# Side-chain changes in a nanobody against ribosomal protein uL22

The target was large ribosomal subunit protein uL22.

Target sequence: MIKKSEMTKKAIAHGKYIRGSASKVRRVLDQIRGKSYRDALIMLEFMPYRSTDPITKVLRSAVANAEHNLGMEPSSLVISSASADNGPVMKRFRPRAQGRAFSIKKQTCHISISVESAPNQTNTEAQN

Starting nanobody, numbered sequentially along the chain: QVQLQESGGGLVQAGGSLRLSCAASGSTSNIVSMGWYRQAPGKEREQVAGIYGRTRTKYADSVKGRFTISRDNDTVYLQMNSLKPEDTAVYYCAALAYNEYRPGMFEIYWGQGTQVTVSS

In silico complex, binder last:
């Protein structure tokens, strides 16, 4: 007999073709994996990396999916998974002062973030 | 580890000014960013202003032109001008710092909060 309580409800969002390398993005994702939504937002706001903007967008999308589709409160959500994969490398040409163009390779990546409702793990704090 | 100590809150009439201060102590060389958040009753804590490194600042749209964040060494300030009743909230100082014991990780530190009340 399968118990319904064994299924964990979670919401996911993806960001595709984001400029940046997957390895650099993973360093930021490692900082937020396992954190509450609020703590992750604050950390992303304070980090000195401009590449955090697309990560913030994907995170907000996952939380919006959880709120709108599953009826979860954002204050109860934690980041259950966060990953990045390499995307296609895009070639860009940049003019030079000498009048010759050269190609620039622009890394892209794909970001996936899942959130789920966290059970209350600290009884004293939860009784408020 | 970092400790944050806030001061400067209080009651003020609409249109008035307050200046909040937050002094950091402890492992302050690990601090990379500081800022102010606020939380009104029944609302989520929201960013008010941040200062990143030495010079880059960011403000919530609701406070642009009225509030100014500044930093002098390990103390961060929030000058609040033209205060409105909707600015009433508990204001928290926050800092992002490198974790001394887990290289490559950051930690967020919070002050105790200071009440700002703006009356009509």
């Amino acid at each position: 007999m399968i118990k319904k309580s064994e299924m964990t409800k979670k919401a996911i969002a993806h960001g595709k073709y984001i400029r940046g390398s997957a390895s650099k993005v993973r360093r930021v994702l490692d900082q937020i994996r396992g954190k509450s939504y609020r703590d992750a937002l604050i950390m992303l706001e304070f980090m000195p990396y401009r590449s955090t903007d697309p990560i913030t967008k994907v995170l907000r999308s996952a939380v919006a999916n959880a709120e709108h589709n599953l009826g979860m409160e954002p204050s109860s959500l934690v980041i259950s998974s966060a990953s990045a994969d390499n995307g296609p490398v895009m070639k860009r040409f940049r003019p030079r002062a000498q009048g010759r163009a050269f190609s620039i390779k622009k890394q892209t990546c794909h970001i996936s973030i899942s959130v789920e409702s966290a059970p209350n793990q600290t009884n004293t704090e939860a009784q408020n | 580890q970092v400790q944050l100590q806030e001061s400067g809150g209080g009651l003020v009439q609409a249109g008035g000014s307050l200046r909040l201060s937050c002094a950091a102590s402890g492992s302050t060389s690990n601090i990379v960013s500081m800022g102010w958040y606020r939380q009104a009753p029944g609302k989520e804590r929201e960013q008010v202003a941040g200062i990143y490194g030495r010079t880059r600042t960011k403000y919530a749209d609701s406070v642009k032109g009225r509030f100014t964040i500044s930093r002098d060494n390990d103390t961060v300030y929030l000058q609040m001008n033209s205060l409105k009743p909707e600015d009433t909230a508990v204001y928290y100082c926050a800092a992002l710092a490198y974790n001394e014991y887990r290289p490559g990780m950051f930690e967020i530190y919070w002050g105790q909060g200071t009440q700002v009340t703006v009356s009509s």

All structures and binding effects described here were computed, and none is an experimental measurement.

## Round 1: S33D/L96V

S33D/L96V made the binder's predicted hold on the target far looser. In the parent, here the starting nanobody, Ser33 in CDR1 lay against target Phe46 and hydrogen-bonded to its backbone, while Leu96 in CDR3 contacted target Met43, Phe46 and Met47. The variant could not be placed reliably. A charge beside this nonpolar patch or the shorter valine could have been responsible.

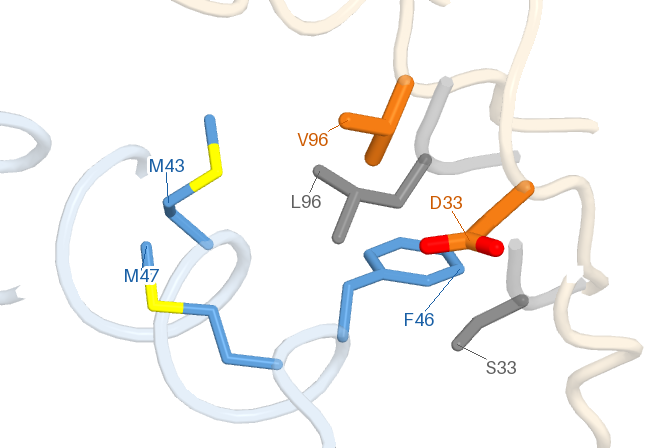
S33D/L96V near target Met43, Phe46 and Met47, with old side chains gray, new ones orange and target residues blue. These views use one predicted model apiece and draw its polar contacts as dashes; the text goes by what most predictions agree on, which may be fewer bonds.

## Round 2: S33I/K58T

The binder with S33I/K58T was predicted to underperform the parent by a wide margin, and its binding geometry was uncertain. Isoleucine lacks the hydroxyl that binder Ser33 offered the target backbone. Lys58 in CDR2 had made no persistent contact, which pointed toward position 33 without isolating it.

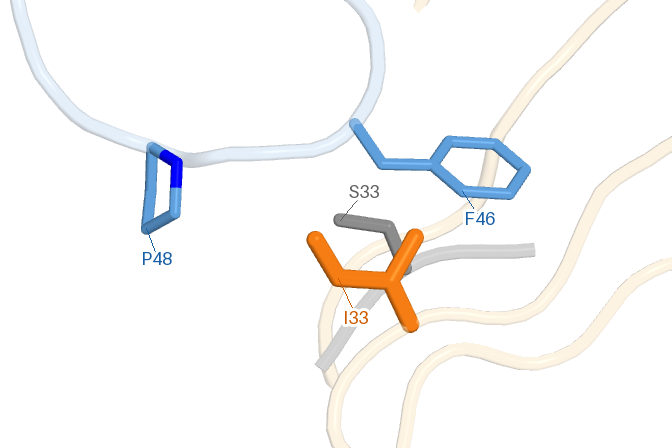
S33I beside target Phe46 and Pro48.

## Round 3: G104H/F106L

G104H/F106L was predicted to favor complex formation, and the variant became the parent. Both CDR3 positions kept their backbone hydrogen bonds to target Gln31, which need no particular side chain. Binder Leu106 still touched target Gln31 and Met43 but lacked the phenylalanine's reach to Met47 and Tyr49. Binder Tyr52 gained contact with target Pro48, while binder Ser33 and Met105 stopped packing against target Phe46 and Gln31, respectively. These contacts did not readily explain the gain.

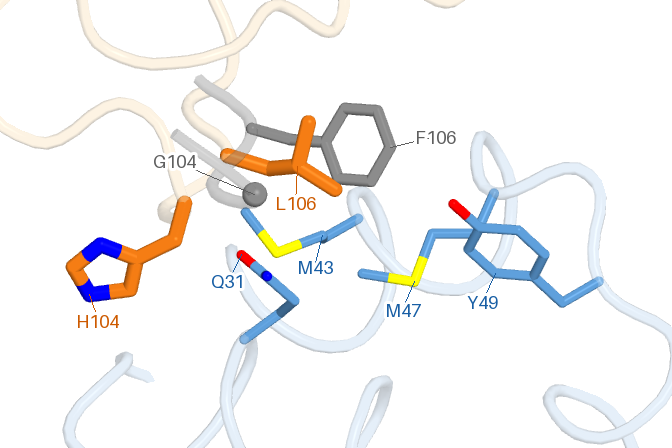
G104H/F106L with target Gln31, Met43, Met47 and Tyr49.

## Round 4: S33H/L96I

With S33H/L96I swapped in, the nanobody ended up a weaker predicted binder. Its Ile96 touched target Met43 and Phe46, as leucine had. Binder His33 rested against target Phe46 but lacked serine's hydrogen bond to that backbone, a plausible source of the loss.

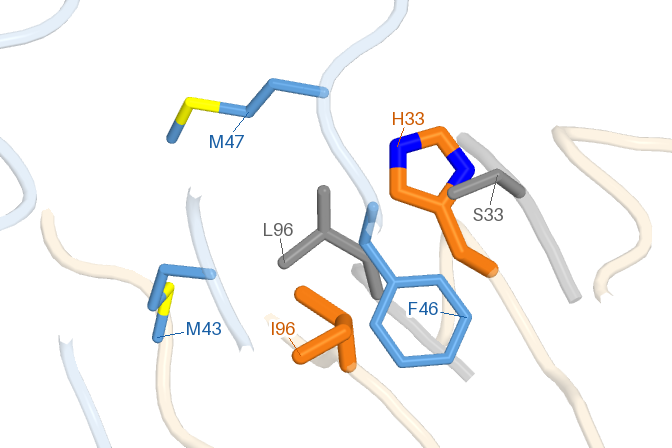
S33H/L96I with target Met43, Phe46 and Met47.

## Round 5: M34L/I108L

M34L/I108L produced an increase in computed binding and was carried forward. Position 34 in CDR1 only grazed target Phe46, before and after. In CDR3, Leu108 kept isoleucine's contacts with target Ile42 and Met43 and traded Asp39 for Phe46, arguably a better partner for a hydrocarbon side chain. Binder Tyr98 also gained a hydrogen bond to target Tyr49, and binder Ser33 and Leu106 gained packing against target Phe46 and Met47, respectively. Neither change was tested alone.

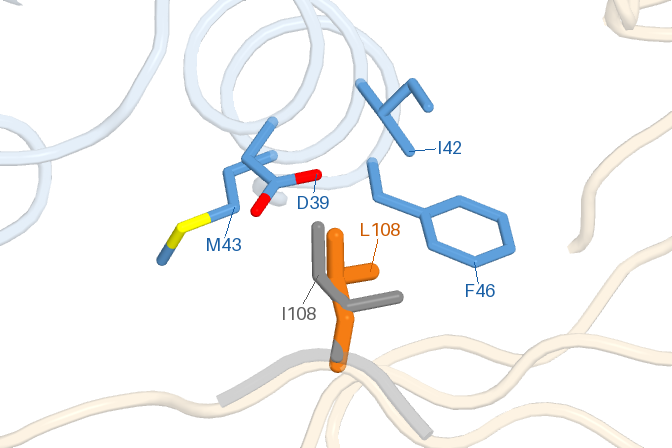
I108L with target Asp39, Ile42, Met43 and Phe46.

## Round 6: Y52L/Y98W

With Y52L/Y98W, predicted affinity improved over the parent, and both changes were kept. Leu52 in CDR2 preserved tyrosine's packing against target Phe46, Met47 and Pro48. The tyrosine's hydrogen bond to the target Glu45 backbone disappeared, but binder Lys58 formed one there, possibly compensating. Trp98 in CDR3 gave up the hydrogen bond to target Tyr49 and only brushed that residue and Gln31.

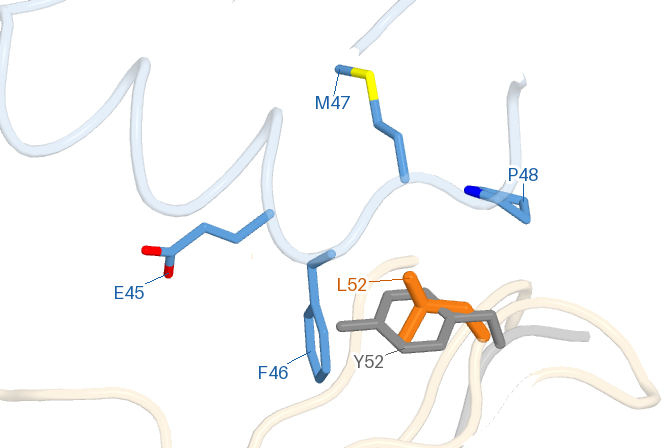
Y52L with target Glu45, Phe46, Met47 and Pro48.

## Round 7: L52F/L96F

L52F/L96F greatly loosened the modelled hold on the target. Both binder leucines had lain against target Phe46 and Met47, with Leu52 also reaching Pro48. No dependable complex emerged, so crowding by the larger rings remained a conjecture, less likely at position 52, which had accommodated tyrosine.

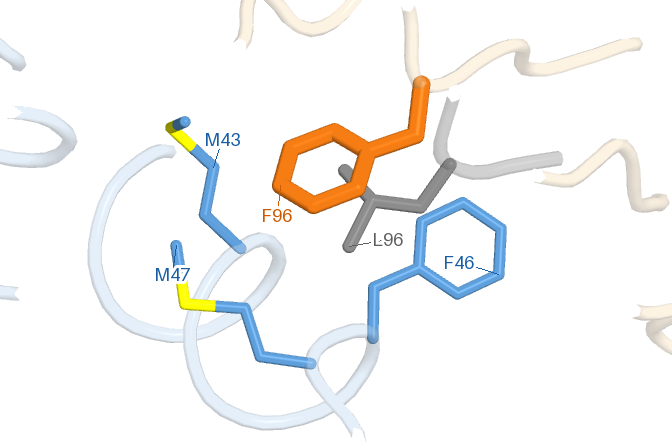
L96F near target Met43, Phe46 and Met47.

## Round 8: L52Y/W98R

The binder with L52Y/W98R underperformed the parent in the prediction. Its restored Tyr52 reclaimed the hydrogen bond to the target Glu45 backbone, while its Lys58 lost that bond. Tyrosine touched target Phe46 and Pro48 but missed Met47, and binder Arg98 found no lasting partner. Together with round 6, this suggested that leucine at 52 left room for Lys58, although position 98 changed both times.

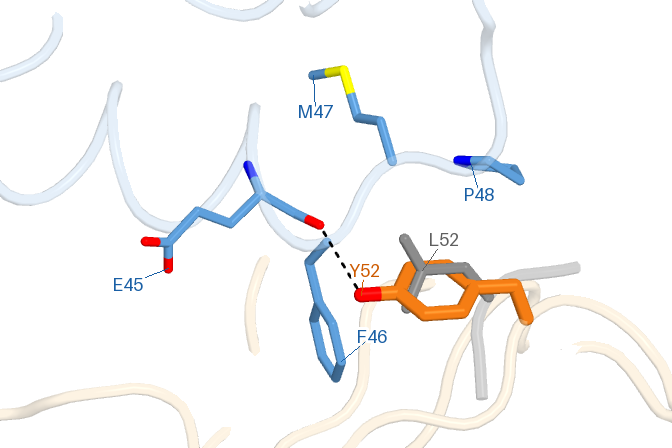
L52Y with target Glu45, Phe46, Met47 and Pro48.

## Round 9: G50E/G53S

G50E/G53S was predicted to strongly disfavor complex formation. These CDR2 glycines had only skimmed target Phe46 and Pro48, respectively. Binder Glu50 packed against target Phe46 but brought its negative charge close to target Glu45, probably causing repulsion. Binder Ser53 made no consistent contact.

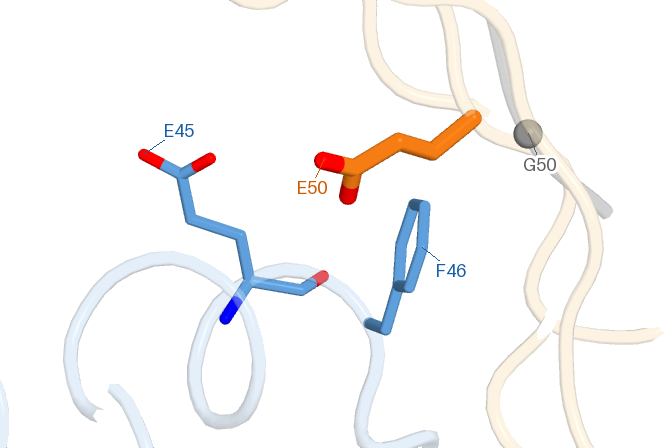
G50E beside target Glu45 and Phe46.

## Round 10: G35K/G50L

Swapping in G35K/G50L gave a much weaker predicted binder, with no trustworthy placement on the target. Gly35 in CDR1 and Gly50 in CDR2 had both sat just within reach of target Phe46. Long side chains there may have filled the space its ring needed.

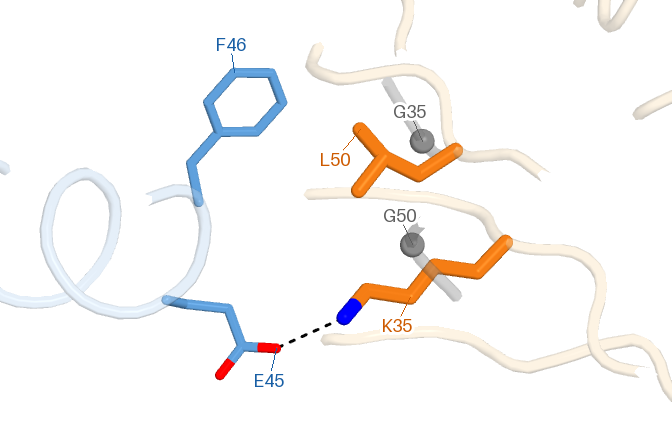
G35K/G50L near target Glu45 and Phe46.

## Round 11: K58W/L108W

K58W/L108W produced a large decrease in computed binding, and the nanobody sat differently on the target. Binder Trp58 touched target Phe46 in place of lysine's hydrogen bond to the Glu45 backbone. Binder Trp108 left target Ile42, Met43 and Phe46 to pack against and hydrogen-bond with Glu45. One or both indoles may have been too bulky for the parent's arrangement.

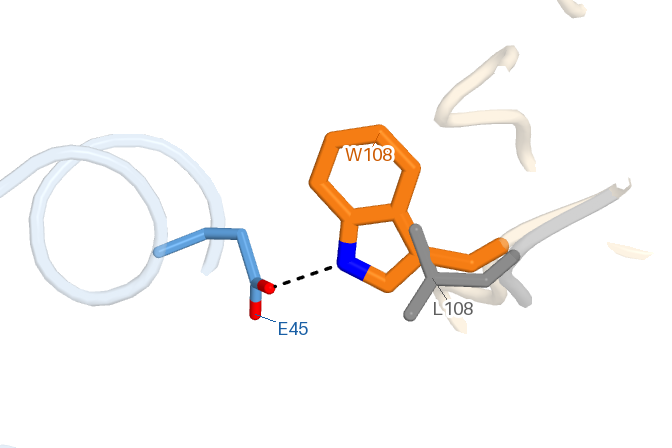
L108W beside target Glu45, with the parent superimposed on the new pose.

## Round 12: A94I/L96Y

With A94I/L96Y, predicted affinity fell far below the parent's. In CDR3, Ala94 had contacted target Phe46, and Leu96 target Phe46 and Met47. Enlarging both plausibly overfilled a snug site, but the modelled complex was too uncertain to show this.

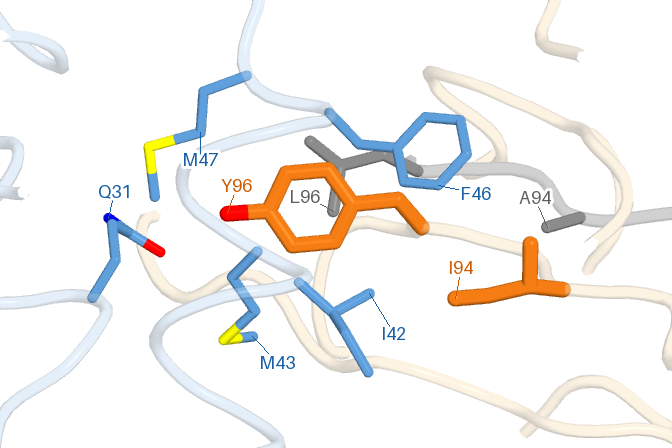
A94I/L96Y with target Gln31, Ile42, Met43, Phe46 and Met47.

## Round 13: G50S/L106D

G50S/L106D left the predicted grip on the target much looser. Binder Asp106 kept the backbone hydrogen bond and packing with target Gln31 and added hydrogen bonds to Gln31 and Tyr49, but lost Met47. Binder Leu108 also lost target Met43, while binder Ser50 contacted target Phe46 more fully than glycine had. The new bonds may not have repaid the cost of stripping water from a carboxylate, or serine may have crowded the ring.

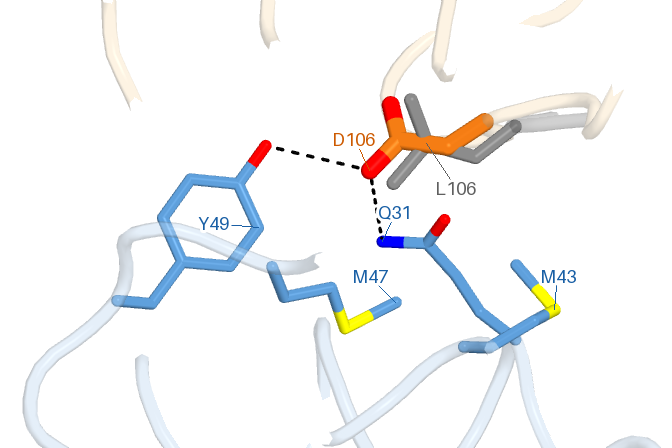
L106D with target Gln31, Met43, Met47 and Tyr49.

## Round 14: S33G/L34F

The binder with S33G/L34F was predicted to fall far short of the parent and had no well-defined position on the target. Glycine removed the side chain of binder Ser33, which had touched target Phe46 and bonded to its backbone. Binder Leu34 had made only marginal contact, so any harm from phenylalanine may have arisen within the nanobody.

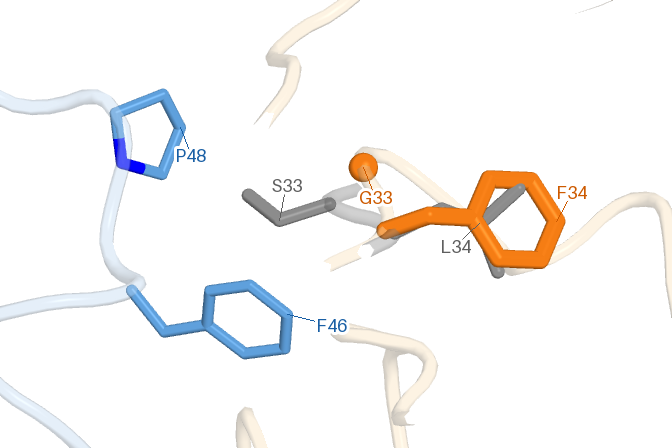
S33G/L34F near target Phe46 and Pro48, with the variant superimposed on the parent's pose.

## Round 15: L106F/L108V

L106F/L108V was predicted to leave complex formation about unchanged, and the parent was retained. Binder Phe106 kept leucine's contacts and added target Met43 and Tyr49, while binder Leu96 and Met105 regained target Met43 and Gln31, respectively. The binder's shorter Val108 lost target Phe46 and only grazed Ile42 and Met43. These gains and losses may have cancelled.

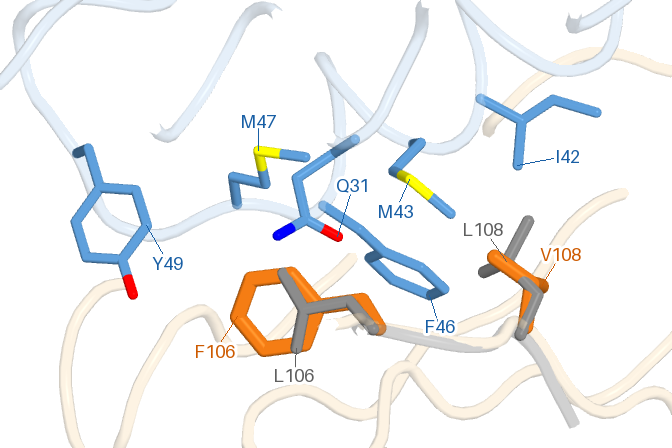
L106F/L108V with target Gln31, Ile42, Met43, Phe46, Met47 and Tyr49.

## The design with M34L/Y52L/Y98W/G104H/F106L/I108L

The best design combined the changes from rounds 3, 5 and 6. It was predicted to bind far better than the starting nanobody, and its interface was modelled with moderate confidence.

Final sequence: QVQLQESGGGLVQAGGSLRLSCAASGSTSNIVSLGWYRQAPGKEREQVAGILGRTRTKYADSVKGRFTISRDNDTVYLQMNSLKPEDTAVYYCAALAWNEYRPHMLELYWGQGTQVTVSS

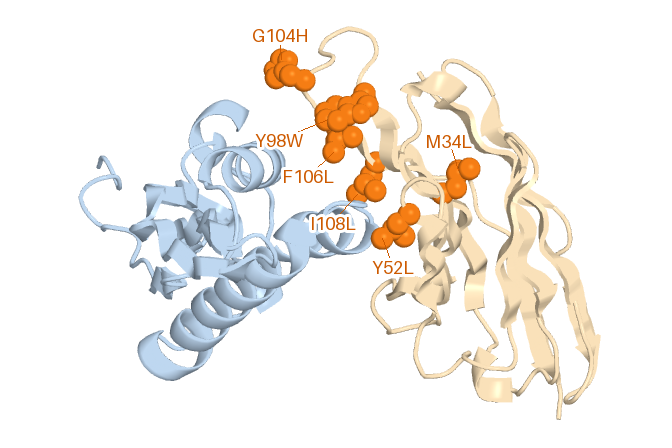
The final complex, with the target pale blue, the binder pale orange and side chains that differ from the start as orange spheres.

## What the predictions favored

The predictions favored a binder that covered target Ile42, Met43, Phe46, Met47 and Pro48, a helix end and the adjoining loop, with medium-sized nonpolar side chains. Leucine served at binder positions 52, 96, 106 and 108, although Phe106 paired with Val108 did about as well. Framework Tyr37 and Trp110 added packing against target Ile42.

Polar contacts bordered this patch. Binder Ser33 and Lys58 bonded to the backbones of target Phe46 and Glu45, respectively, and the binder backbone at 104 and 106 bonded to target Gln31. Binder Tyr37 hydrogen-bonded to target Glu45, and framework Glu44 formed a salt bridge with target Arg38.

Because changes came in pairs, individual preferences remained inferences. Every variant that replaced binder Ser33, Gly50 or Leu96 fared worse. The predictions thus favored keeping those residues, leaving binder positions 35 and 94 small, and avoiding added bulk around target Phe46 or acidic side chains beside target Glu45 and the nonpolar patch.